Q: How does a binder grip a surface made mostly of β-strands, where greasy leucine and valine side chains lie among threonines, glutamates and a lysine? That is the problem posed by this site on a DUF371 domain-containing protein from the TACK group.

The target sequence is: MEATEVISANGHTNIQATHRTTLEITEDANLSKNGDCIIAVSASKALTDLDSKFKKLLQRENAKLTILIQAGEVAEVVNAFGSSRLILTHPRDMVIRKSEYICKRTLAIKADKAALDLSRKLVNKMKDPKQEVKITLTVRA

The starting nanobody is: QLQLVESGGGLVQAGGSMRLSCAASRNPIIFAMGWHRQAPGKQRELVAKILVDFPTYADSVKGRFTISRDNTKNTVYLQMNSLKVEDTAVYYCAALDLVTQKDYWGQGTQVTVSS

Predicted structure:
């Protein structure tokens, strides 16, 4: 079984994308340079807004998540996993983690990339606040 | 694997319009989808591609051709307007898997533009 979510977001001049173990998408429009896991702001959806069928699939122990991150002509894929322990209720933030740590902000665990692992070509496009960033989430279980 | 089936080709007079369709055997959202063409005696060339919803066009077709996708039907379209004799070719649907970098090709559909 498969489900897809498409999230629109924007870049921001303060995006660093240097965090070694996580990456984050947020509905918040504000970002200081201290937010080194954030890769996109002003997101159109948070965890609480995800479709219920998508959430049910993601909450299966065998759930595989593909995260396609696109800014203009540049795209990158992050592979990760869901879990039956996922909460998926945070109203603003979505965090993808290399670890298995789960809190109310966690979208996915055991990711093959964190913010630092994204290409600098992609990250440089994300530093433009006018750059639309599209995040496509595909879950298979 | 991913299977691609083109349709919509045929004969059309110069100045006319035609829409090509490419049906994918499963959801192609993580693929860069595109149309290529090969005229007799020429190398295959990119016509248009779409990354999620971001289209890119060859200079020769800008303003005349539009690529689009319908996510609910696993289908990618090429709307071709103001057709010229030089647009005569076999048109191929292609998909590039962004994870594996493997590409997939359809069998092609003939478009013939008569003067």
């Amino acid at each position: 079984m498969e489900a897809t979510e498409v999230i629109s977001a924007n870049g921001h001049t303060n995006i660093q994308a240097t965090h070694r173990t996580t990456l984050e998408i947020t509905e918040d429009a504000n970002l200081s340079k201290n937010g080194d896991c954030i890769i996109a702001v002003s997101a159109s959806k948070a965890l609480t807004d995800l479709d219920s069928k998508f959430k049910k699939l993601l909450q299966r122990e065998n759930a595989k998540l593909t995260i396609l991150i696109q800014a203009g002509e540049v795209a990158e894929v992050v592979n990760a996993f869901g879990s039956s322990r996922l909460i998926l209720t945070h109203p603003r933030d979505m965090v993808i983690r290399k670890s298995e740590y789960i809190c109310k902000r966690t979208l996915a665990i055991k990711a093959d990339k964190a913010a630092l692992d994204l290409s600098r070509k992609l990250v440089n496009k994300m530093k433009d606040p006018k750059q639309e960033v599209k995040i496509t989430l595909t879950v298979r279980a | 694997q991913l299977q691609l089936v083109e349709s919509g080709g045929g004969l059309v007079q110069a100045g006319g319009s035609m829409r090509l369709s490419c049906a994918a055997s499963r959801n192609p959202i993580i693929f860069a989808m595109g149309w290529h063409r090969q005229a007799p005696g020429k190398q295959r060339e990119l016509v248009a591609k779409i990354l999620v919803d971001f289209p890119t066009y060859a200079d020769s077709v800008k303003g005349r051709f539009t690529i689009s996708r319908d996510n609910t039907k696993n289908t990618v379209y090429l709307q071709m307007n103001s057709l010229k004799v030089e647009d005569t070719a076999v048109y191929y649907c292609a998909a590039l898997d962004l994870v594996t970098q493997k590409d997939y090709w359809g069998q092609g559909t003939q478009v013939t533009v008569s003067s």

A: It has to cover the nonpolar patches without stranding polar groups away from water. Every structure and effect here comes from comparing computed models, not from measurement. Numbering runs sequentially along each chain, without an antibody scheme.

At the start, the binder's CDR2 loop, from Leu51 to Phe54, lies over the target between Leu68 and Ala75 and forms a salt bridge to target Lys134. In CDR3, Leu98 and Val99 meet target Leu68 and Val77, and in CDR1, Ile29 meets target Thr136.

Q: Does L51I with L98Y undermine what the starting binder does well?

A: Yes, the pair is predicted to undermine binding. Binder Leu51 rests against target Gln70, Glu73 and Ala75, and binder Leu98 against target Leu68. The mutant cannot be placed reliably, so either isoleucine's earlier branching or tyrosine's bulk could be responsible.

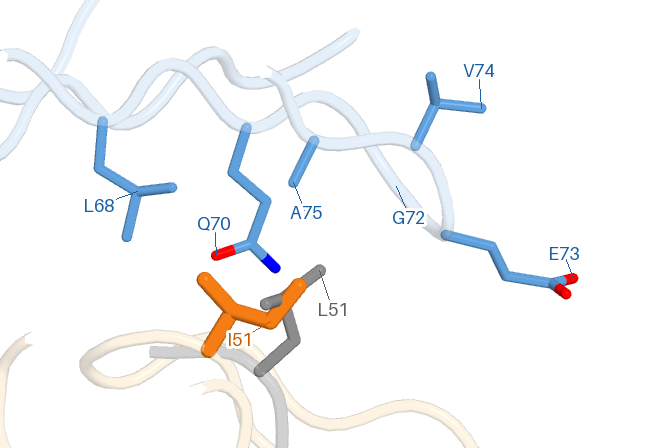
L51I is shown with the old side chain in gray, the new one in orange and target residues, including Gln70, Glu73 and Ala75, in blue. In every panel, a dashed line is a polar contact in that particular model; the text goes by what most predictions agree on, which may be fewer bonds.

Q: Could L51K with D53L give the binder a tighter hold?

A: No, the predicted hold is far looser. The substitutions put a charge in place of a packing leucine and remove the binder carboxylate that pairs with target Lys134. Both are plausible costs, but the mutant's geometry is too uncertain to show what happens.

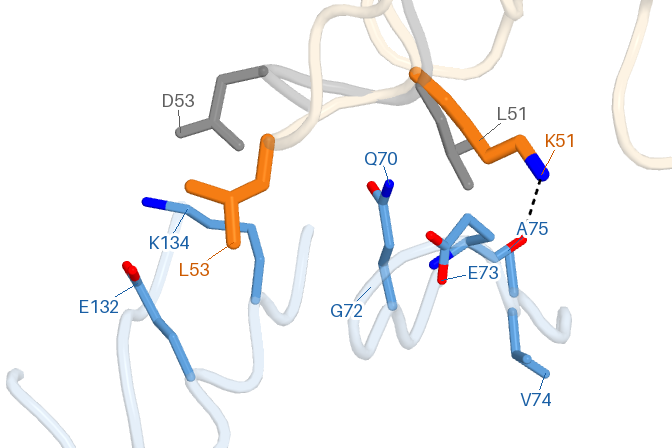
L51K and D53L appear with target Gln70, Glu73, Ala75, Glu132 and Lys134.

Q: Does F54Q with V99Q weaken or strengthen the association?

A: It weakens the modelled association. Binder Phe54 covers the target loop at Gly72 and Glu73, while binder Val99 touches target Val77. No dependable arrangement emerges for the mutant, though flexible, polar glutamines probably replace those nonpolar surfaces poorly.

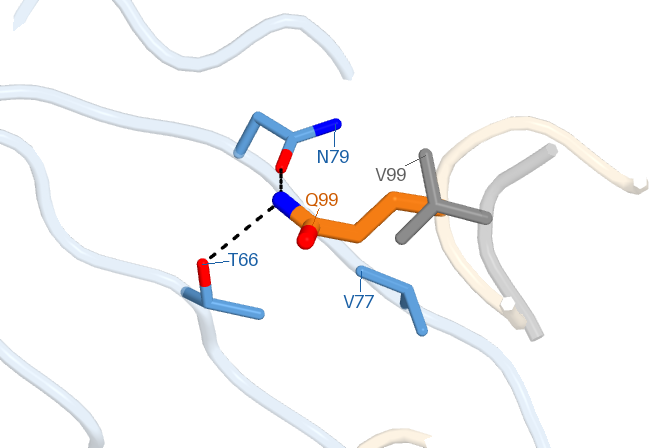
V99Q is shown near target Thr66, Val77 and Asn79.

Q: Would F54K alone count as an affinity-maturing substitution?

A: No, predicted affinity erodes. Lysine might seem a partner for target Glu73, but there is no trustworthy structure to support that pairing. Glycine leaves the target backbone exposed, and a flat ring may cover it better than a thin chain does.

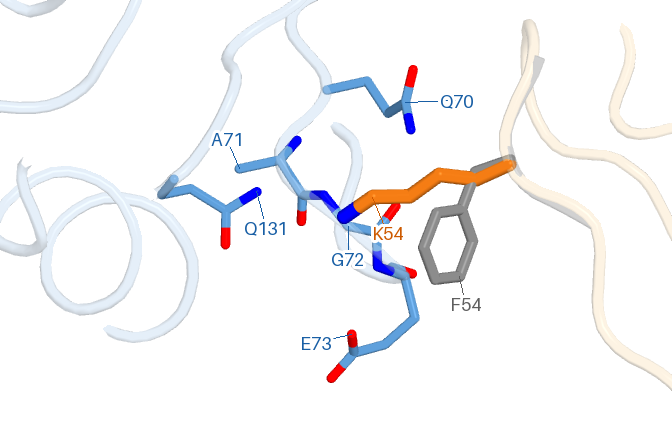
F54K is laid onto the earlier design's pose beside target Gln70, Gly72 and Glu73.

Q: Does P28I undermine what the binder already does well?

A: No, it is predicted to build on it, and this mutant becomes the current lead. Neither residue at binder position 28 makes a steady target contact. Elsewhere, binder Leu51 gains target Val74, while binder Ile29 loses target Thr136. Removing proline's backbone constraint may let CDR1 settle differently, but the contacts do not directly explain the gain.

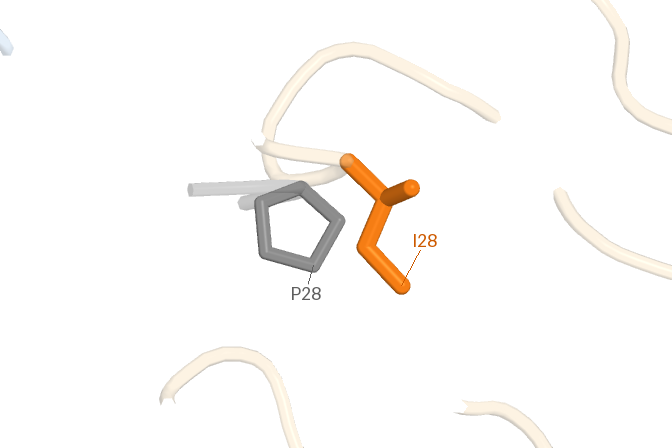
P28I is shown with no target residue close enough to draw.

Q: Could adding V52M tighten the hold?

A: No, the computed hold is much looser than the current lead's. Binder Val52 nestles against target Leu68 and Gln70. Where methionine would sit is unresolved, but its length may be too much for a space that suits valine.

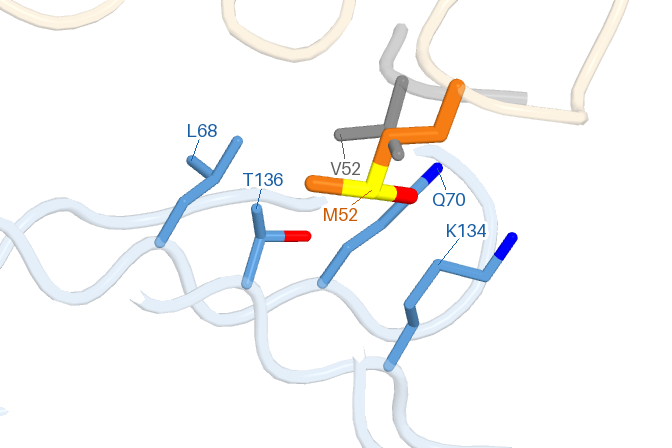
V52M appears with target Leu68, Gln70, Lys134 and Thr136.

Q: Does F54Y with L96K weaken or strengthen the association?

A: It strengthens the predicted association, and both substitutions join the current lead. Binder Tyr54 covers target Gly72 and Glu73 as phenylalanine does, keeping the ring and adding a hydroxyl. Binder position 96 has no lasting target contact as either leucine or lysine. With the contacts unchanged, the cause is unclear, and neither substitution can take the credit alone.

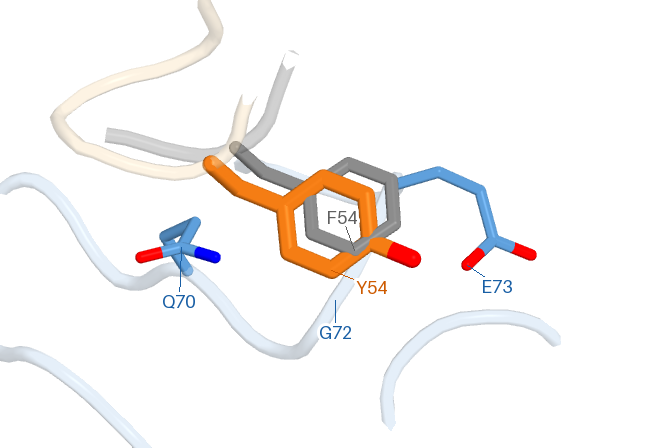
F54Y is shown beside target Gln70, Gly72 and Glu73.

Q: Would Y54S mature the affinity?

A: No, expected affinity falls sharply. The mutant has no reliable placement, but serine keeps a hydroxyl while dropping the ring. That suggests the ring is what matters against target Gly72 and Glu73.

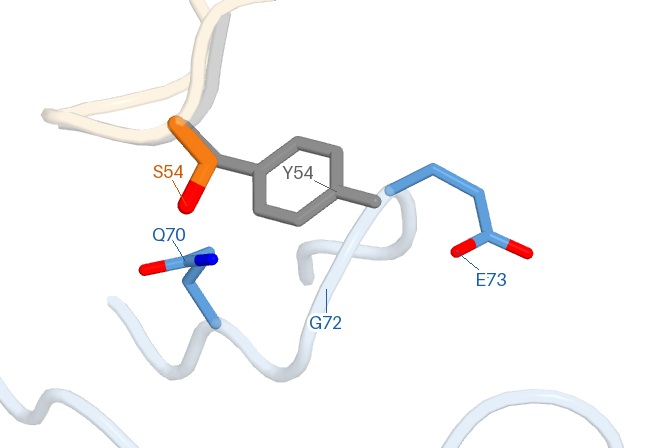
Y54S is laid onto the earlier design's pose near target Gln70, Gly72 and Glu73.

Q: Does I30L undercut the current lead?

A: No, it improves predicted binding and is carried forward. Binder Ile30 only grazes target Thr66 and Leu68, whereas Leu30 settles against both. The two side chains are isomers, so moving the branch one carbon outward probably brings the same nonpolar bulk within better reach of the strand.

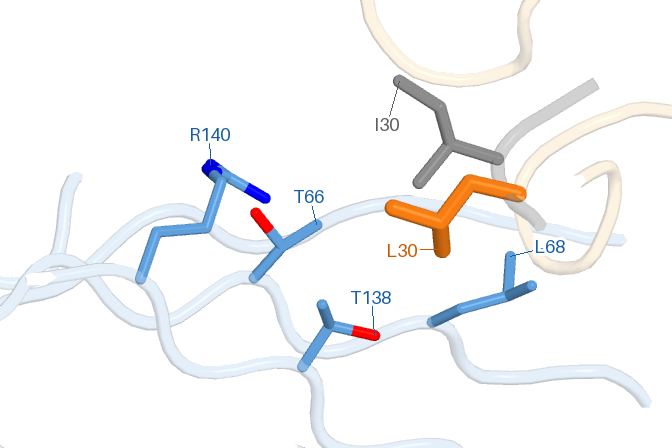
I30L appears with target Thr66, Leu68, Thr138 and Arg140.

Q: Could V52Y give a firmer grip?

A: No, the modelled grip is far looser. Binder Tyr52 gives up valine's contacts with target Leu68 and Gln70 and reaches target Val6 and Lys134 instead. Binder Leu51 gains a backbone hydrogen bond to target Gln70 but loses target Val74. As with methionine, a larger side chain seems to disturb a close fit.

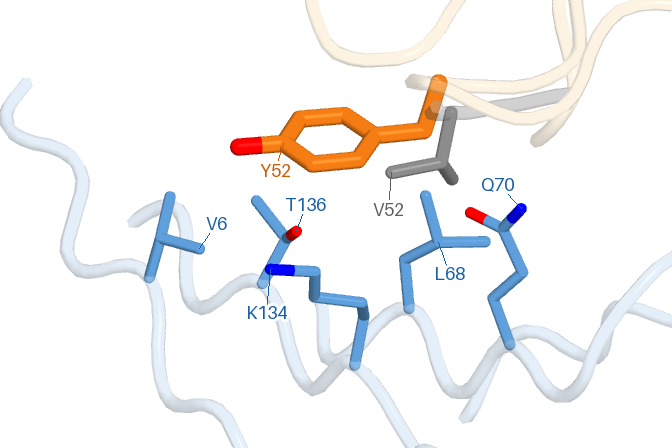
V52Y is shown among target Val6, Leu68, Gln70, Lys134 and Thr136.

Q: Does Y54K weaken or strengthen the association?

A: It greatly weakens the computed association. Binder Lys54 still touches target Gly72 but loses tyrosine's contact with target Glu73, despite their opposite charges. This again points to a preference for an aromatic face.

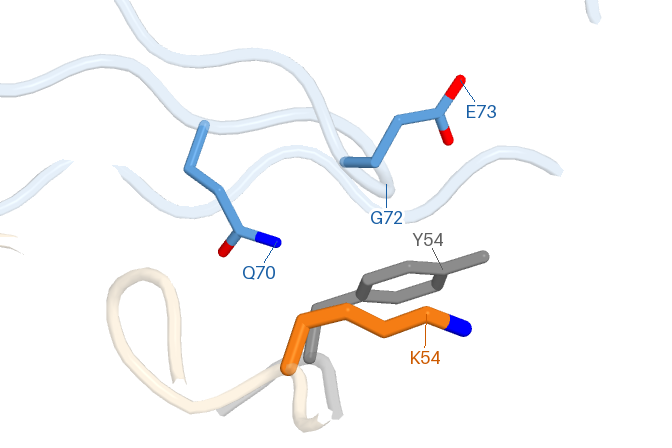
Y54K appears beside target Gln70, Gly72 and Glu73.

Q: Would I29L with L51F be affinity-maturing?

A: No, predicted affinity erodes badly. In the current lead, binder Ile29 touches target Thr4, and binder Leu51 fits among target Gln70, Glu73, Val74 and Ala75. A rigid ring might crowd that spot, but the mutant's position is uncertain and the two substitutions cannot be separated.

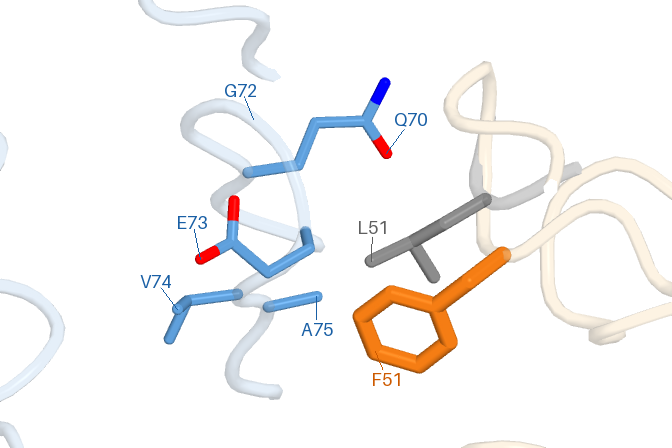
L51F is shown with target Gln70, Glu73, Val74 and Ala75.

Q: Does L30F with L98V undermine what the current lead does well?

A: Yes, predicted binding suffers severely. Binder Phe30 keeps target Thr66 and Leu68 and adds Thr138, while binder Val98 still meets target Leu68. These contacts do not explain the loss. The larger ring or the shorter valine may simply fit less well around target Leu68.

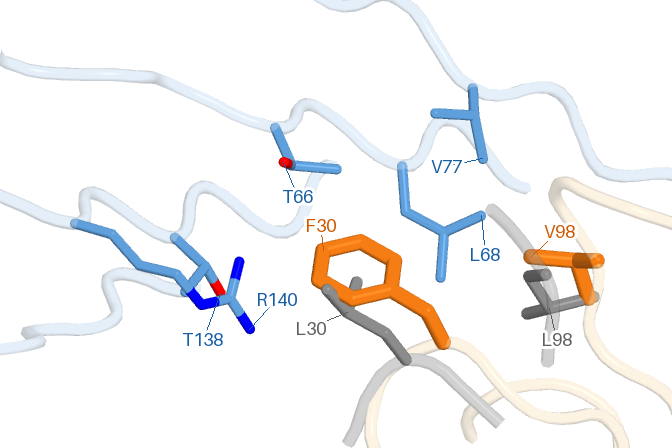
L30F and L98V appear with target Thr66, Leu68, Val77 and Thr138.

Q: Could D53E with L98D give a tighter hold?

A: No, the expected hold is far looser, and no convincing bound structure emerges. Binder Asp53 pairs with target Lys134 but also lies near target Glu132, so a longer acid could upset the balance of attraction and repulsion. Binder Asp98 would put a charge where leucine meets target Leu68. Either could contribute.

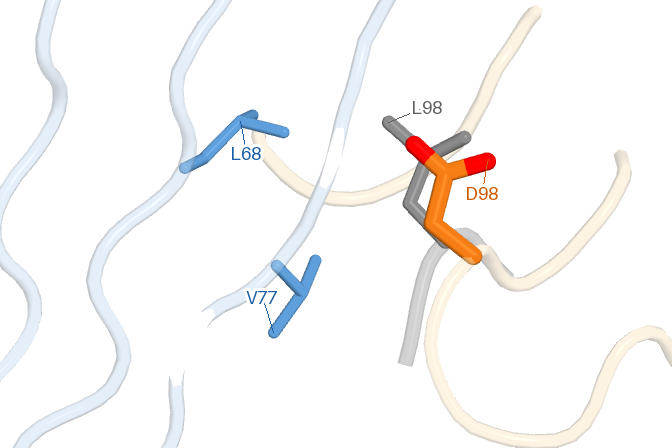
L98D is laid onto the earlier design's pose near target Leu68 and Val77.

Q: Does L51T weaken or strengthen the association?

A: It weakens the predicted association by a wide margin. Binder Thr51 only brushes target Gln70, Glu73 and Ala75, and leucine's contact with target Val74 is gone. Threonine is probably too short and polar to fill the space.

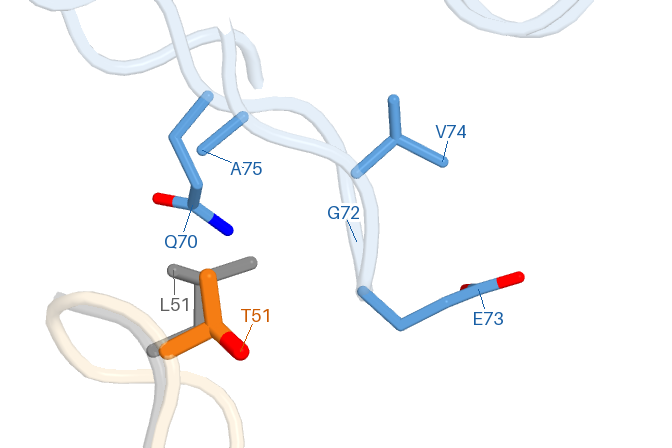
L51T is shown beside target Gln70, Glu73, Val74 and Ala75.

Q: Which design comes out best overall?

A: The one carrying P28I, I30L, F54Y and L96K. Its predicted binding is far better than the starting nanobody's, with moderate confidence in the modelled interface.

Its sequence is: QLQLVESGGGLVQAGGSMRLSCAASRNIILFAMGWHRQAPGKQRELVAKILVDYPTYADSVKGRFTISRDNTKNTVYLQMNSLKVEDTAVYYCAAKDLVTQKDYWGQGTQVTVSS

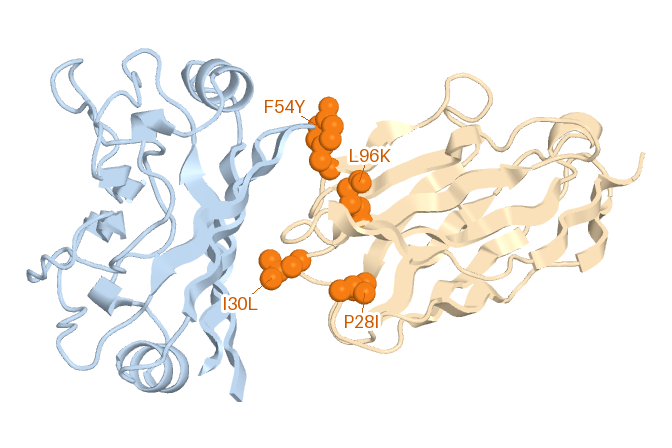
The whole final complex shows the target in pale blue and the binder in pale orange, with side chains that differ from the start as orange spheres.

Q: So what does this target want from a binder?

A: The predictions favor closely sized nonpolar side chains along its strands. In the binder's CDR2, that means leucine at 51 against target Gln70 and Glu73 to Ala75, a compact valine at 52, and an aromatic ring at 54 over target Gly72 and Glu73. Binder Asp53 supplies the salt bridge to target Lys134, though no mutant isolates its worth.

Binder Leu30, Val52 and Leu98 converge on target Leu68, while binder Ile29 and Val99 cover target Thr4 and Val77. Away from the contacts, the models prefer isoleucine to proline at binder position 28, and support Lys96 only in combination with Tyr54.

They argue against enlarging binder position 52, putting a small polar residue at 51, or trading the ring at 54 for serine or lysine. More tentatively, since the evidence comes from paired substitutions, they also disfavor polar or charged replacements at 98 and 99.